Researcher: This site asks a binder to cover oily, aromatic helices while also satisfying charged side chains and exposed backbone in the loops beside them. The target is N-acetylglucosaminyldiphosphoundecaprenol N-acetyl-beta-D-mannosaminyltransferase from Actinomycetes, and the design is a 63-residue minibinder with two helices.

Target sequence: MTGLAPRSAILGMSLDALTMEQTVARCVTAVENRENLTIGVVNAAKAVRMRQDPALRESVVSCDLVVADGQAVVWASRILGRPLPERVAGIDLFTSLMAEGARRGHRAYFLGARQEVLDRVVERVRADYPGLVIAGARDGYFTDEDAPFVAAEIGASRPDLLFLGMTSPKKEIFCARYADDVKAGVIHGVGGSFDVFAGKVRRAPALWQKVGLEWLYRFLQEPLRLGPRYLSTNTRFAWMVVKEYVQGLGRRGGKG

Starting binder: GPEEDMREFLRDLHNAFMALMKRRREFPGDNLSDGNREMRDDLTNEVLALFALVPIEAAIQAM

The predicted pose of the binder on its target:
Amino acid sequence: MTGLAPRSAILGMSLDALTMEQTVARCVTAVENRENLTIGVVNAAKAVRMRQDPALRESVVSCDLVVADGQAVVWASRILGRPLPERVAGIDLFTSLMAEGARRGHRAYFLGARQEVLDRVVERVRADYPGLVIAGARDGYFTDEDAPFVAAEIGASRPDLLFLGMTSPKKEIFCARYADDVKAGVIHGVGGSFDVFAGKVRRAPALWQKVGLEWLYRFLQEPLRLGPRYLSTNTRFAWMVVKEYVQGLGRRGGKG
Amino acid sequence: GPEEDMREFLRDLHNAFMALMKRRREFPGDNLSDGNREMRDDLTNEVLALFALVPIEAAIQAM
């Protein structure tokens, strides 16, 4: 299949209008064809940062697939009249690709996080996805001098799936510089998903429902406590949506 | 229609709030790994971004 998948041109970028199921299916095809498919994920904060950081923007928009990591981006797409079908969160894509890879015997390489986090990731992958072949794992705290050797080692492991568990911007920089050396089927920058995946606790869902309005009170204190950056970022996001919405009304021939 | 769109919006906002609260219970305090801090920051921004869209969505629904 050629690249006839629909795209949503919003907020200065082009996002692939794919469901999770369609994204996973596209990744399976990329593994079969050894495409070295790169995946970029965008939430509201990253959309704002991309306007402020041209290198970050180029790293994201140059990915073969660019999907909405945040629900706010999905809602922005609906407001702007170019709807995305659903959120394709990076952590959910991470677990979906491992599940599908387990069914198919795919080889996965895990690059990122501190070694203790990575060890727990590997342990849980073996437990939860026993059909997935672990091609290798390496912590994300290598130097720029060592990065070419890390990429060569990953390539030698012949991964179908490469997951990058470094935070931004290190994951984007590594992908932009070394994708051709890695030669994976799919490269997915999952960032903090390793840490979250490694730290999952046994279920205690009943206890969460007793946290009433205290969460609202504490939440309202977080933007003030963590400083104006949260307020600035999300005000800029909302302004980007409003500006583009108003510009879209003008293109429709004025009043209408 | 418009009522159903706003209901879906508020459901997504509620779910984002719940995800943030779950993350804060799982990883309390300020001594977080780089990855856990990034994920908590992303959830905080997600909730705030949805909040920022509320008046925009409400204005469009009123038209």
């Amino acid at each position: 299949m050629t690249g006839l998948a629909p795209r949503s041109a919003i907020l200065g970028m082009s996002l692939d209008a794919l469901t999770m199921e369609q994204t996973v299916a596209r990744c399976v095809t990329a593994v079969e064809n050894r495409e070295n498919l790169t995946i970029g994920v965008v939430n509201a904060a990253k959309a704002v940062r991309m306007r402020q950081d041209p290198a970050l923007r180029e790293s994201v928009v140059s990915c073969d697939l660019v999907v909405a990591d945040g629900q706010a981006v999905v809602w922005a797409s609906r407001i702007l009249g170019r709807p995305l079908p659903e959120r394709v969160a990076g952590i959910d894509l991470f677990t979906s690709l491992m599940a599908e890879g387990a069914r198919r015997g795919h080889r996965a390489y895990f690059l990122g996080a501190r070694q203790e986090v990575l060890d727990r990731v590997v342990e849980r992958v073996r437990a939860d996805y026993p059909g997935l072949v672990i091609a290798g794992a390496r912590d994300g705290y290598f130097t720029d001098e060592d990065a070419p050797f890390v990429a060569a080692e990953i390539g030698a492991s012949r991964p179908d799936l490469l997951f990058l568990g470094m935070t931004s911007p290190k994951k984007e920089i590594f992908c932009a510089r070394y994708a051709d050396d890695v030669k994976a089927g799919v490269i997915h920058g999952v960032g903090g998903s390793f840490d979250v995946f490694a730290g999952k606790v046994r279920r205690a869902p009943a206890l969460w429902q007793k946290v009433g309005l205290e969460w609202l009170y504490r939440f309202l204190q977080e933007p003030l406590r963590l400083g104006p950056r949260y307020l600035s970022t999300n005000t800029r996001f909302a302004w980007m949506v409003v500006k583009e919405y108003v510009q879209g009304l003008g293109r429709r021939g004025g009043k209408g | 229609g418009p009522e159903e769109d706003m209901r879906e919006f508020l459901r997504d906002l509620h779910n984002a709030f719940m995800a943030l609260m779950k993350r804060r219970r799982e990883f309390p305090g300020d001594n977080l790994s780089d990855g856990n801090r990034e994920m908590r920051d992303d959830l905080t921004n997600e909730v705030l971004a949805l909040f920022a869209l509320v008046p925009i969505e409400a204005a469009i629904q009123a038209m």

Modeller: Every structure and binding effect here is computed, and none is measured.

Researcher: Binder G35, in helix 2, grazes target T167, G192 and D195. Up, down or flat: how does G35R affect binding?

Modeller: Down, as predicted, so the starting design remains the running best. The arginine cannot be placed with confidence; it may be too bulky for this spot.

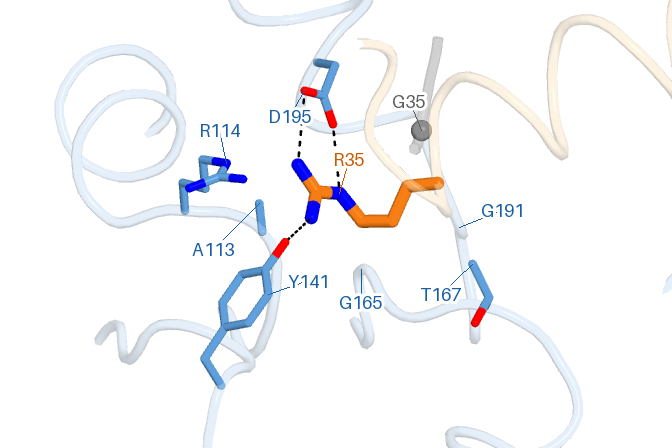
G35R near target T167 and D195, with the old side chain gray, the new one orange and target residues blue. Throughout, dashed lines are the polar contacts of just the one model drawn; a bond that most other predictions lack is treated as absent in the text.

Researcher: Binder F9, in helix 1, rests on target W75. How does F9L change affinity?

Modeller: It is predicted to raise it greatly, and becomes the running best. Leucine still meets W75, while binder I60 loses target I79. Perhaps the smaller, branched side chain seats better against the tryptophan.

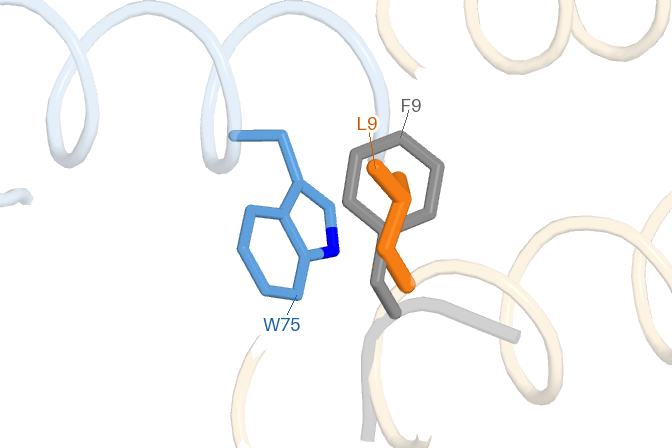
F9L beside target W75.

Researcher: Binder D5, in helix 1, only brushes target W75. True or false: D5E would outperform the running best.

Modeller: False, the two are predicted to tie, so D5 stays. The longer acid forms a salt bridge with target R78, but binder R25 loses target W208, possibly offsetting it.

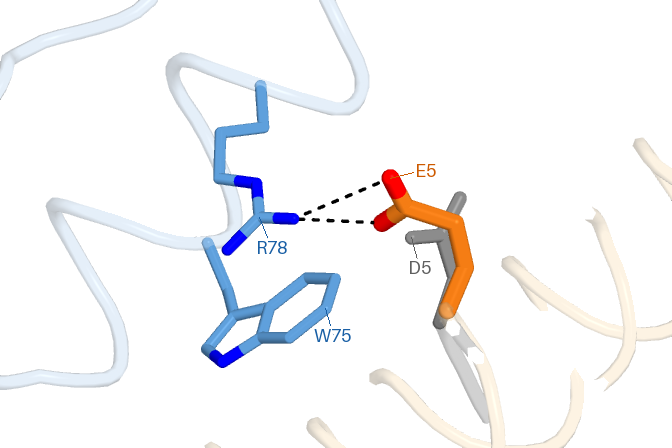
D5E with target W75 and R78.

Researcher: Binder F51, in helix 2, lies against target L216 and L220. Does F51M enhance binding?

Modeller: No, predicted binding is unaltered, and the edit is dropped. Methionine finds no lasting contact, suggesting that the ring's packing contributes little.

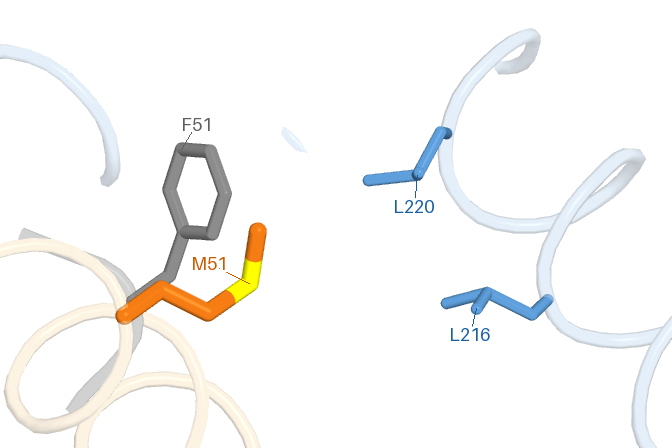
F51M with target L216 and L220.

Researcher: Binder D34, early in helix 2, hydrogen-bonds to target Y141. Does D34L send binding up, down or leave it flat?

Modeller: Down in the prediction, so D34 stays. Leucine merely skims target Y141 and T167. It cannot accept a hydrogen bond, which probably explains the loss.

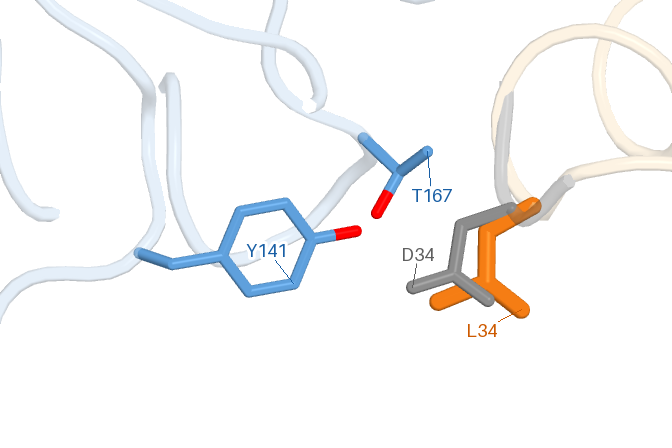
D34L near target Y141 and T167.

Researcher: Binder M39, in helix 2, covers target G192 and V196. What does M39K do to affinity?

Modeller: It lowers predicted affinity sharply and is discarded. Lysine keeps only V196, and binder D34 loses its bond to target Y141. A positive charge here may unsettle the neighbouring polar contacts.

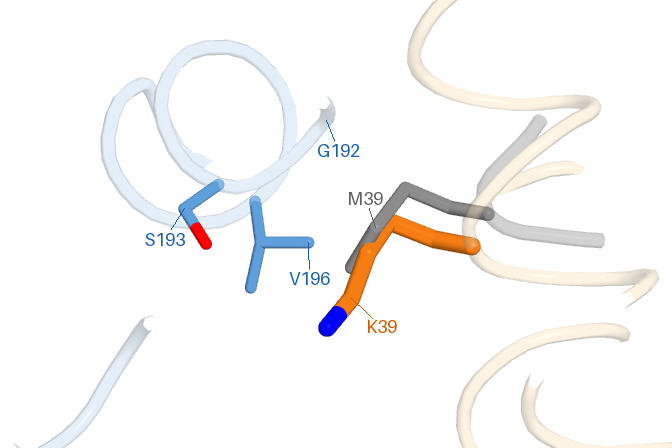
M39K with target G192, S193 and V196.

Researcher: Binder N45, in helix 2, touches target A45 and Y230 and hydrogen-bonds to N234. True or false: N45L would beat the running best.

Modeller: False, a tie is expected, and N45 stays. Leucine contacts target A45 and T233. Elsewhere, binder E38 loses a hydrogen bond, but binder D42 moves clear of the like charge on target D69. Gains and losses may cancel.

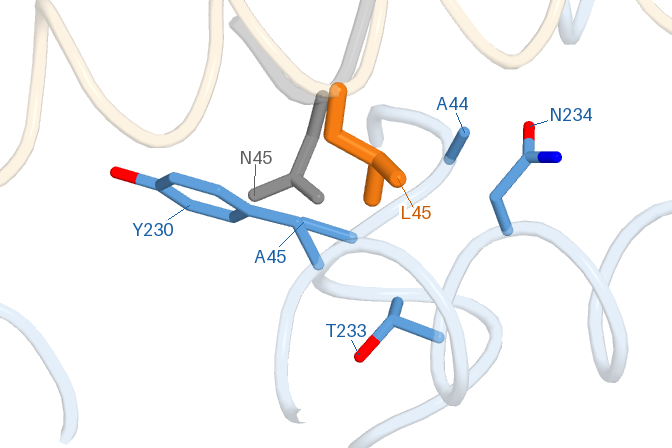
N45L among target A45, Y230, T233 and N234.

Researcher: Binder K22, in helix 1, leans on target W208. Does K22E enhance binding?

Modeller: Yes, it enhances predicted binding and joins the running best. Glutamate has no stable target partner, but binder H14 gains target W215 and binder L48 gains target L226. A small resettling may be responsible, although it also brings binder R24 near the like charge of target R225.

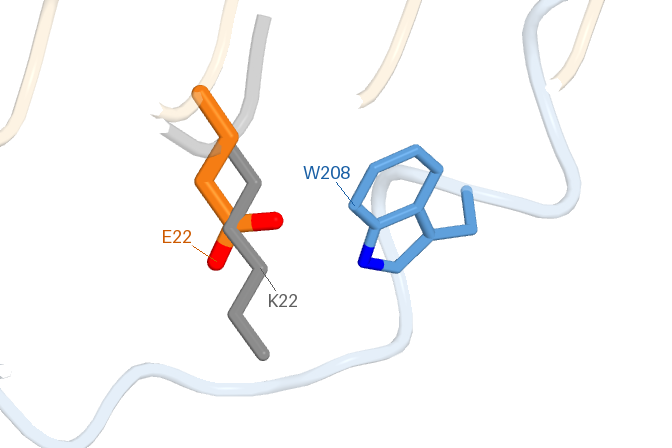
K22E beside target W208.

Researcher: Binder H14, in helix 1, touches target V211 and W215, hydrogen-bonding to the latter. Binder L50, in helix 2, sits on target Q71, A72 and W75. Up, down or flat for H14M with L50W?

Modeller: Far down, by prediction, and neither is kept. M14 meets target W208 and W50 keeps the leucine's partners, but the binder shifts. Its E8 and L9 leave W75, and E8 loses its salt bridge to target R78, despite new polar contacts nearby. Tryptophan's bulk could be responsible, but the two edits cannot be separated.

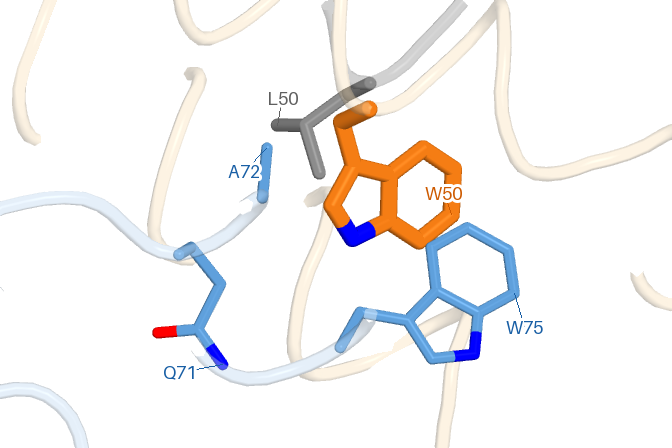
L50W with target Q71, A72 and W75.

Researcher: Binder R23, in helix 1, presses on target V196. How does R23H change affinity?

Modeller: It probably raises it, according to the prediction, and is carried forward. Histidine hardly reaches V196, and binder E38 loses its bond to the backbone of target G192. The contacts do not explain the gain.

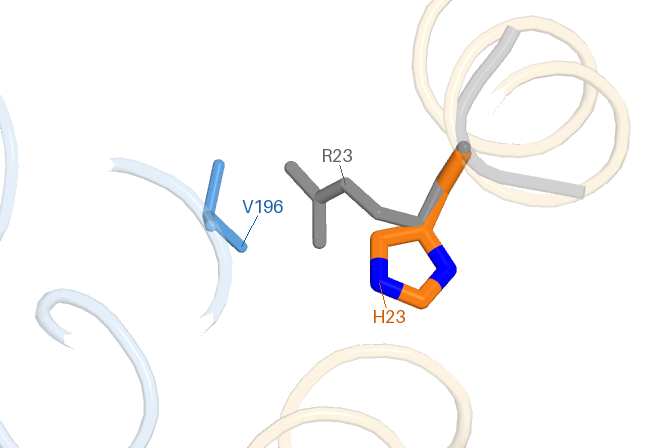
R23H beside target V196.

Researcher: In helix 2, binder F51 now contacts target L216, and binder E57 grazes target I79. True or false: F51A with E57L would outperform the running best.

Modeller: True, it is predicted to, and both are kept. Alanine makes no consistent contact, leucine brushes target W75 and I79, and binder I56 loses I79. Removing an acid beside an oily patch might help, as might shedding the ring, but neither edit can take the credit alone.

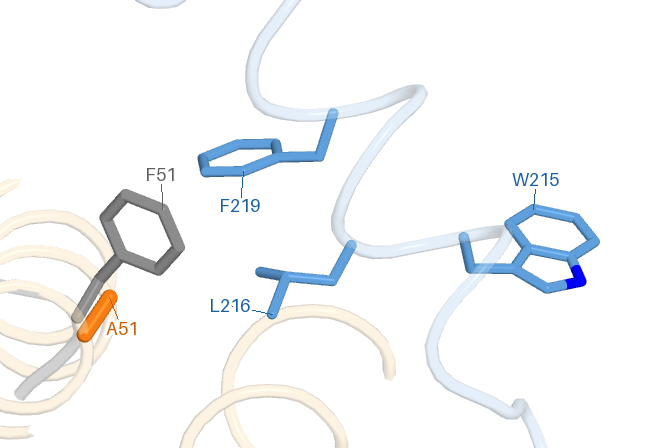
F51A near target W215, L216 and F219.

Researcher: Binder M39 still covers target G192 and V196. Does M39E enhance binding?

Modeller: No, computed binding is unaltered, so methionine stays. Glutamate keeps V196, while binder D42 loses its bond to target N43. Both glutamate and lysine give up G192, so lysine's penalty more likely reflects its positive charge than lost packing.

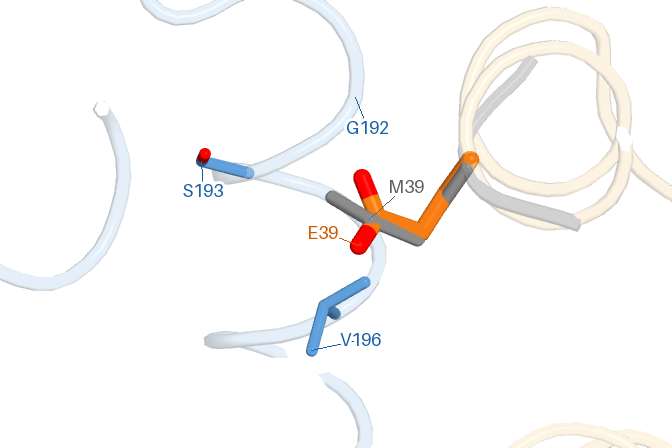
M39E with target G192, S193 and V196.

Researcher: Binder L48, in helix 2, nestles among target F219, L226, Y230 and N234. Is binding up, down or flat with L48V?

Modeller: Flat in the prediction, and leucine stays. The shorter valine reaches only N234, and binder A49 loses its backbone bond to that residue. Why these losses cost so little is unclear.

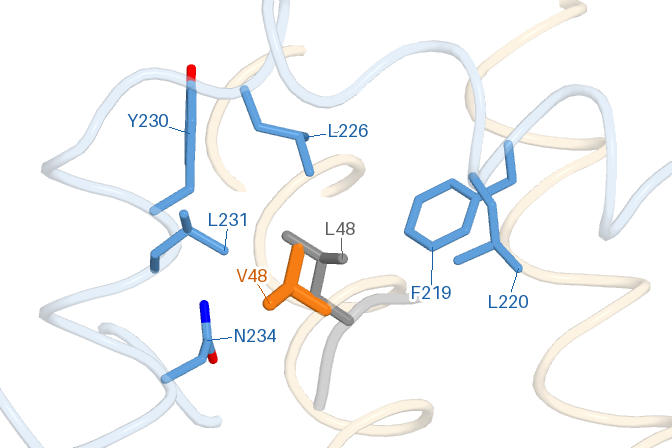
L48V among target F219, L226, Y230 and N234.

Researcher: Binder G35 still lightly touches target T167, G192 and D195. How does G35N change affinity?

Modeller: It is expected to leave it unchanged, so glycine stays. Asparagine fits against G192 and D195, hydrogen-bonding to D195 and the backbone of target G165. However, binder F27 loses target G199 and binder D34 loses its bond to target Y141. Unlike arginine, it seems small enough to fit, but only trades contacts.

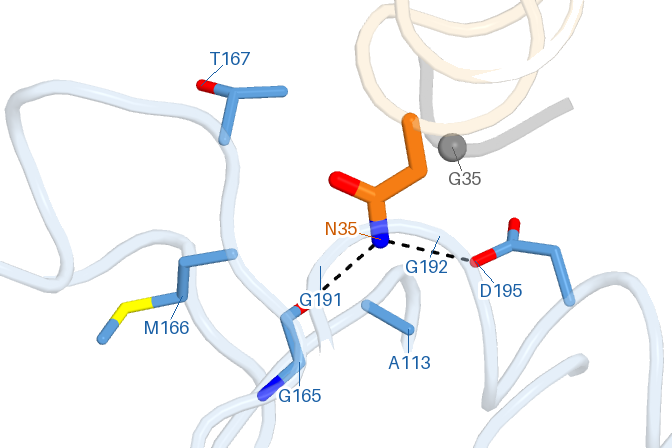
G35N with target G165, G192 and D195.

Researcher: Binder R24, in helix 1, sits near the similarly positive target R225. True or false: R24Y would bind better than the running best.

Modeller: False, they tie in the prediction, and R24 stays. Tyrosine lies against target W215, R218, F219 and E222. Binder D41 and L48 lose packing with target Y230 and L226 respectively, perhaps cancelling the benefit.

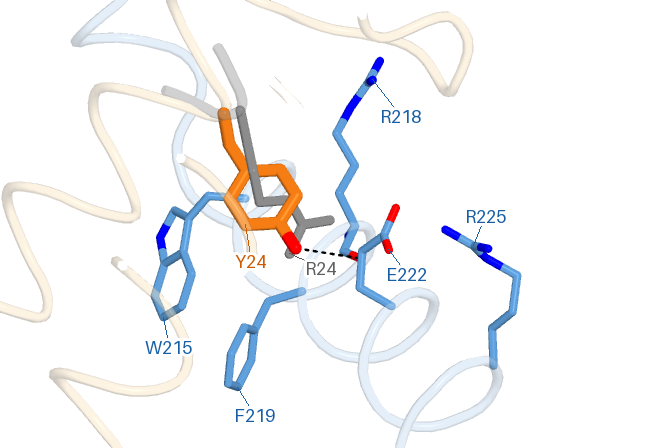
R24Y among target W215, R218, F219, E222 and R225.

Researcher: Binder L13, in helix 1, contacts target L216. Does L13F enhance binding?

Modeller: No, modelled binding is unaltered, and leucine stays. Phenylalanine holds no regular contact, and binder L48 loses target L226. Both lost contacts appear dispensable.

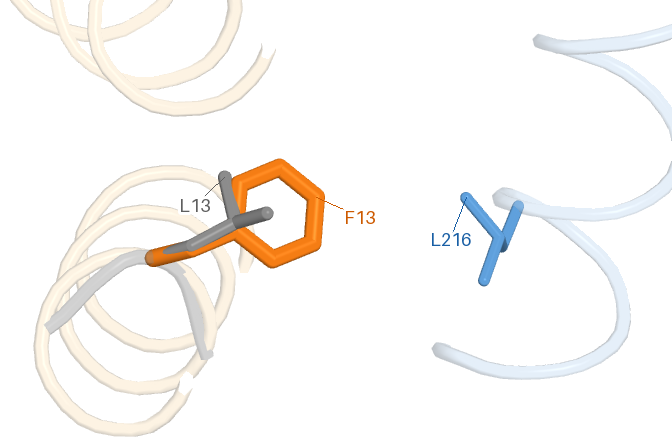
L13F beside target L216.

Researcher: R24E reverses the binder's charge next to target R225. Up, down or flat?

Modeller: Flat, as computed, so it is not adopted. Glutamate forms no persistent contact, and binder L48 again loses target L226. Together with the tyrosine result, this suggests that the repulsion matters little.

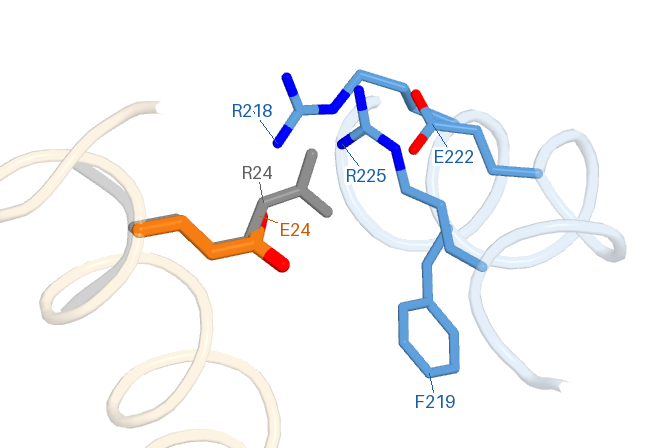
R24E near target R218, E222 and R225.

Researcher: Binder E26, at the end of helix 1, just reaches target K200. How does E26D change affinity?

Modeller: Predicted affinity is about the same, and E26 stays. The shorter acid grazes target K200 and V201, probably too loosely to matter.

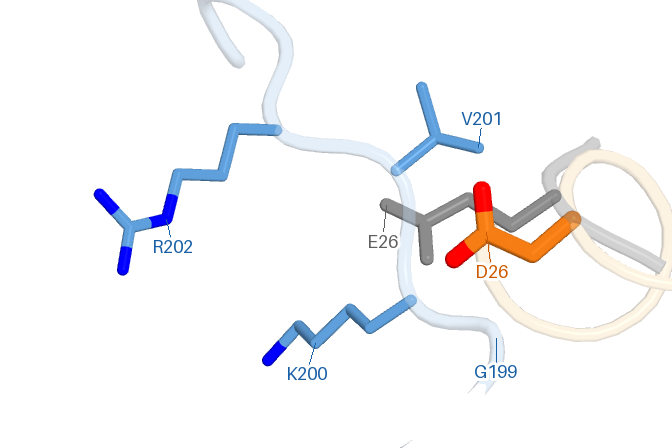
E26D near target K200 and V201.

Researcher: Which design is best overall?

Modeller: The one carrying F9L, K22E, R23H, F51A and E57L. It is predicted to bind far better than the start, with a confidently modelled interface.

Final binder: GPEEDMRELLRDLHNAFMALMEHRREFPGDNLSDGNREMRDDLTNEVLALAALVPILAAIQAM

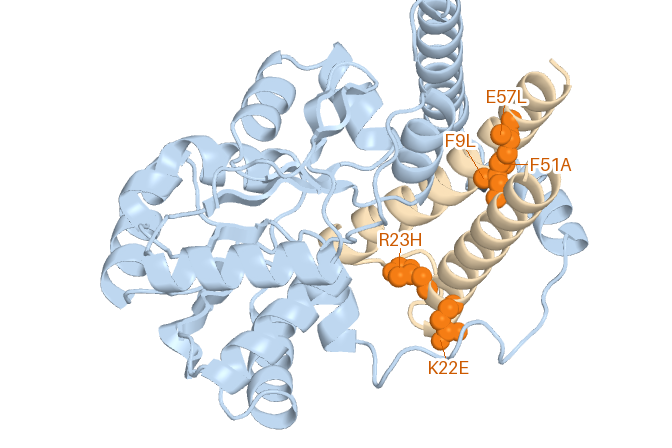
The whole final complex, with the target pale blue, the binder pale orange and side chains that differ from the start as orange spheres.

Researcher: What does this target want from a binder?

Modeller: The predictions favor aliphatic side chains around target W75, especially leucine over phenylalanine at binder position 9. Binder L50 and L53 share that patch, while binder F17 and M21 cover target W215. Binder acids supply polar anchors: D34 to target Y141, E8 to target R78, D41 to target R229, and E38 and E46 to the target backbone. Of these, only D34 is tested by an edit.

They also favor glutamate at binder position 22, histidine at 23, and alanine at 51 paired with leucine at 57, though these make little direct contact. They disfavor arginine at 35, leucine at 34, lysine at 39, where methionine or glutamate serves, and H14M combined with L50W. Extra contacts at 5, 24 or 35 bring no predicted gain, perhaps because others loosen as they form.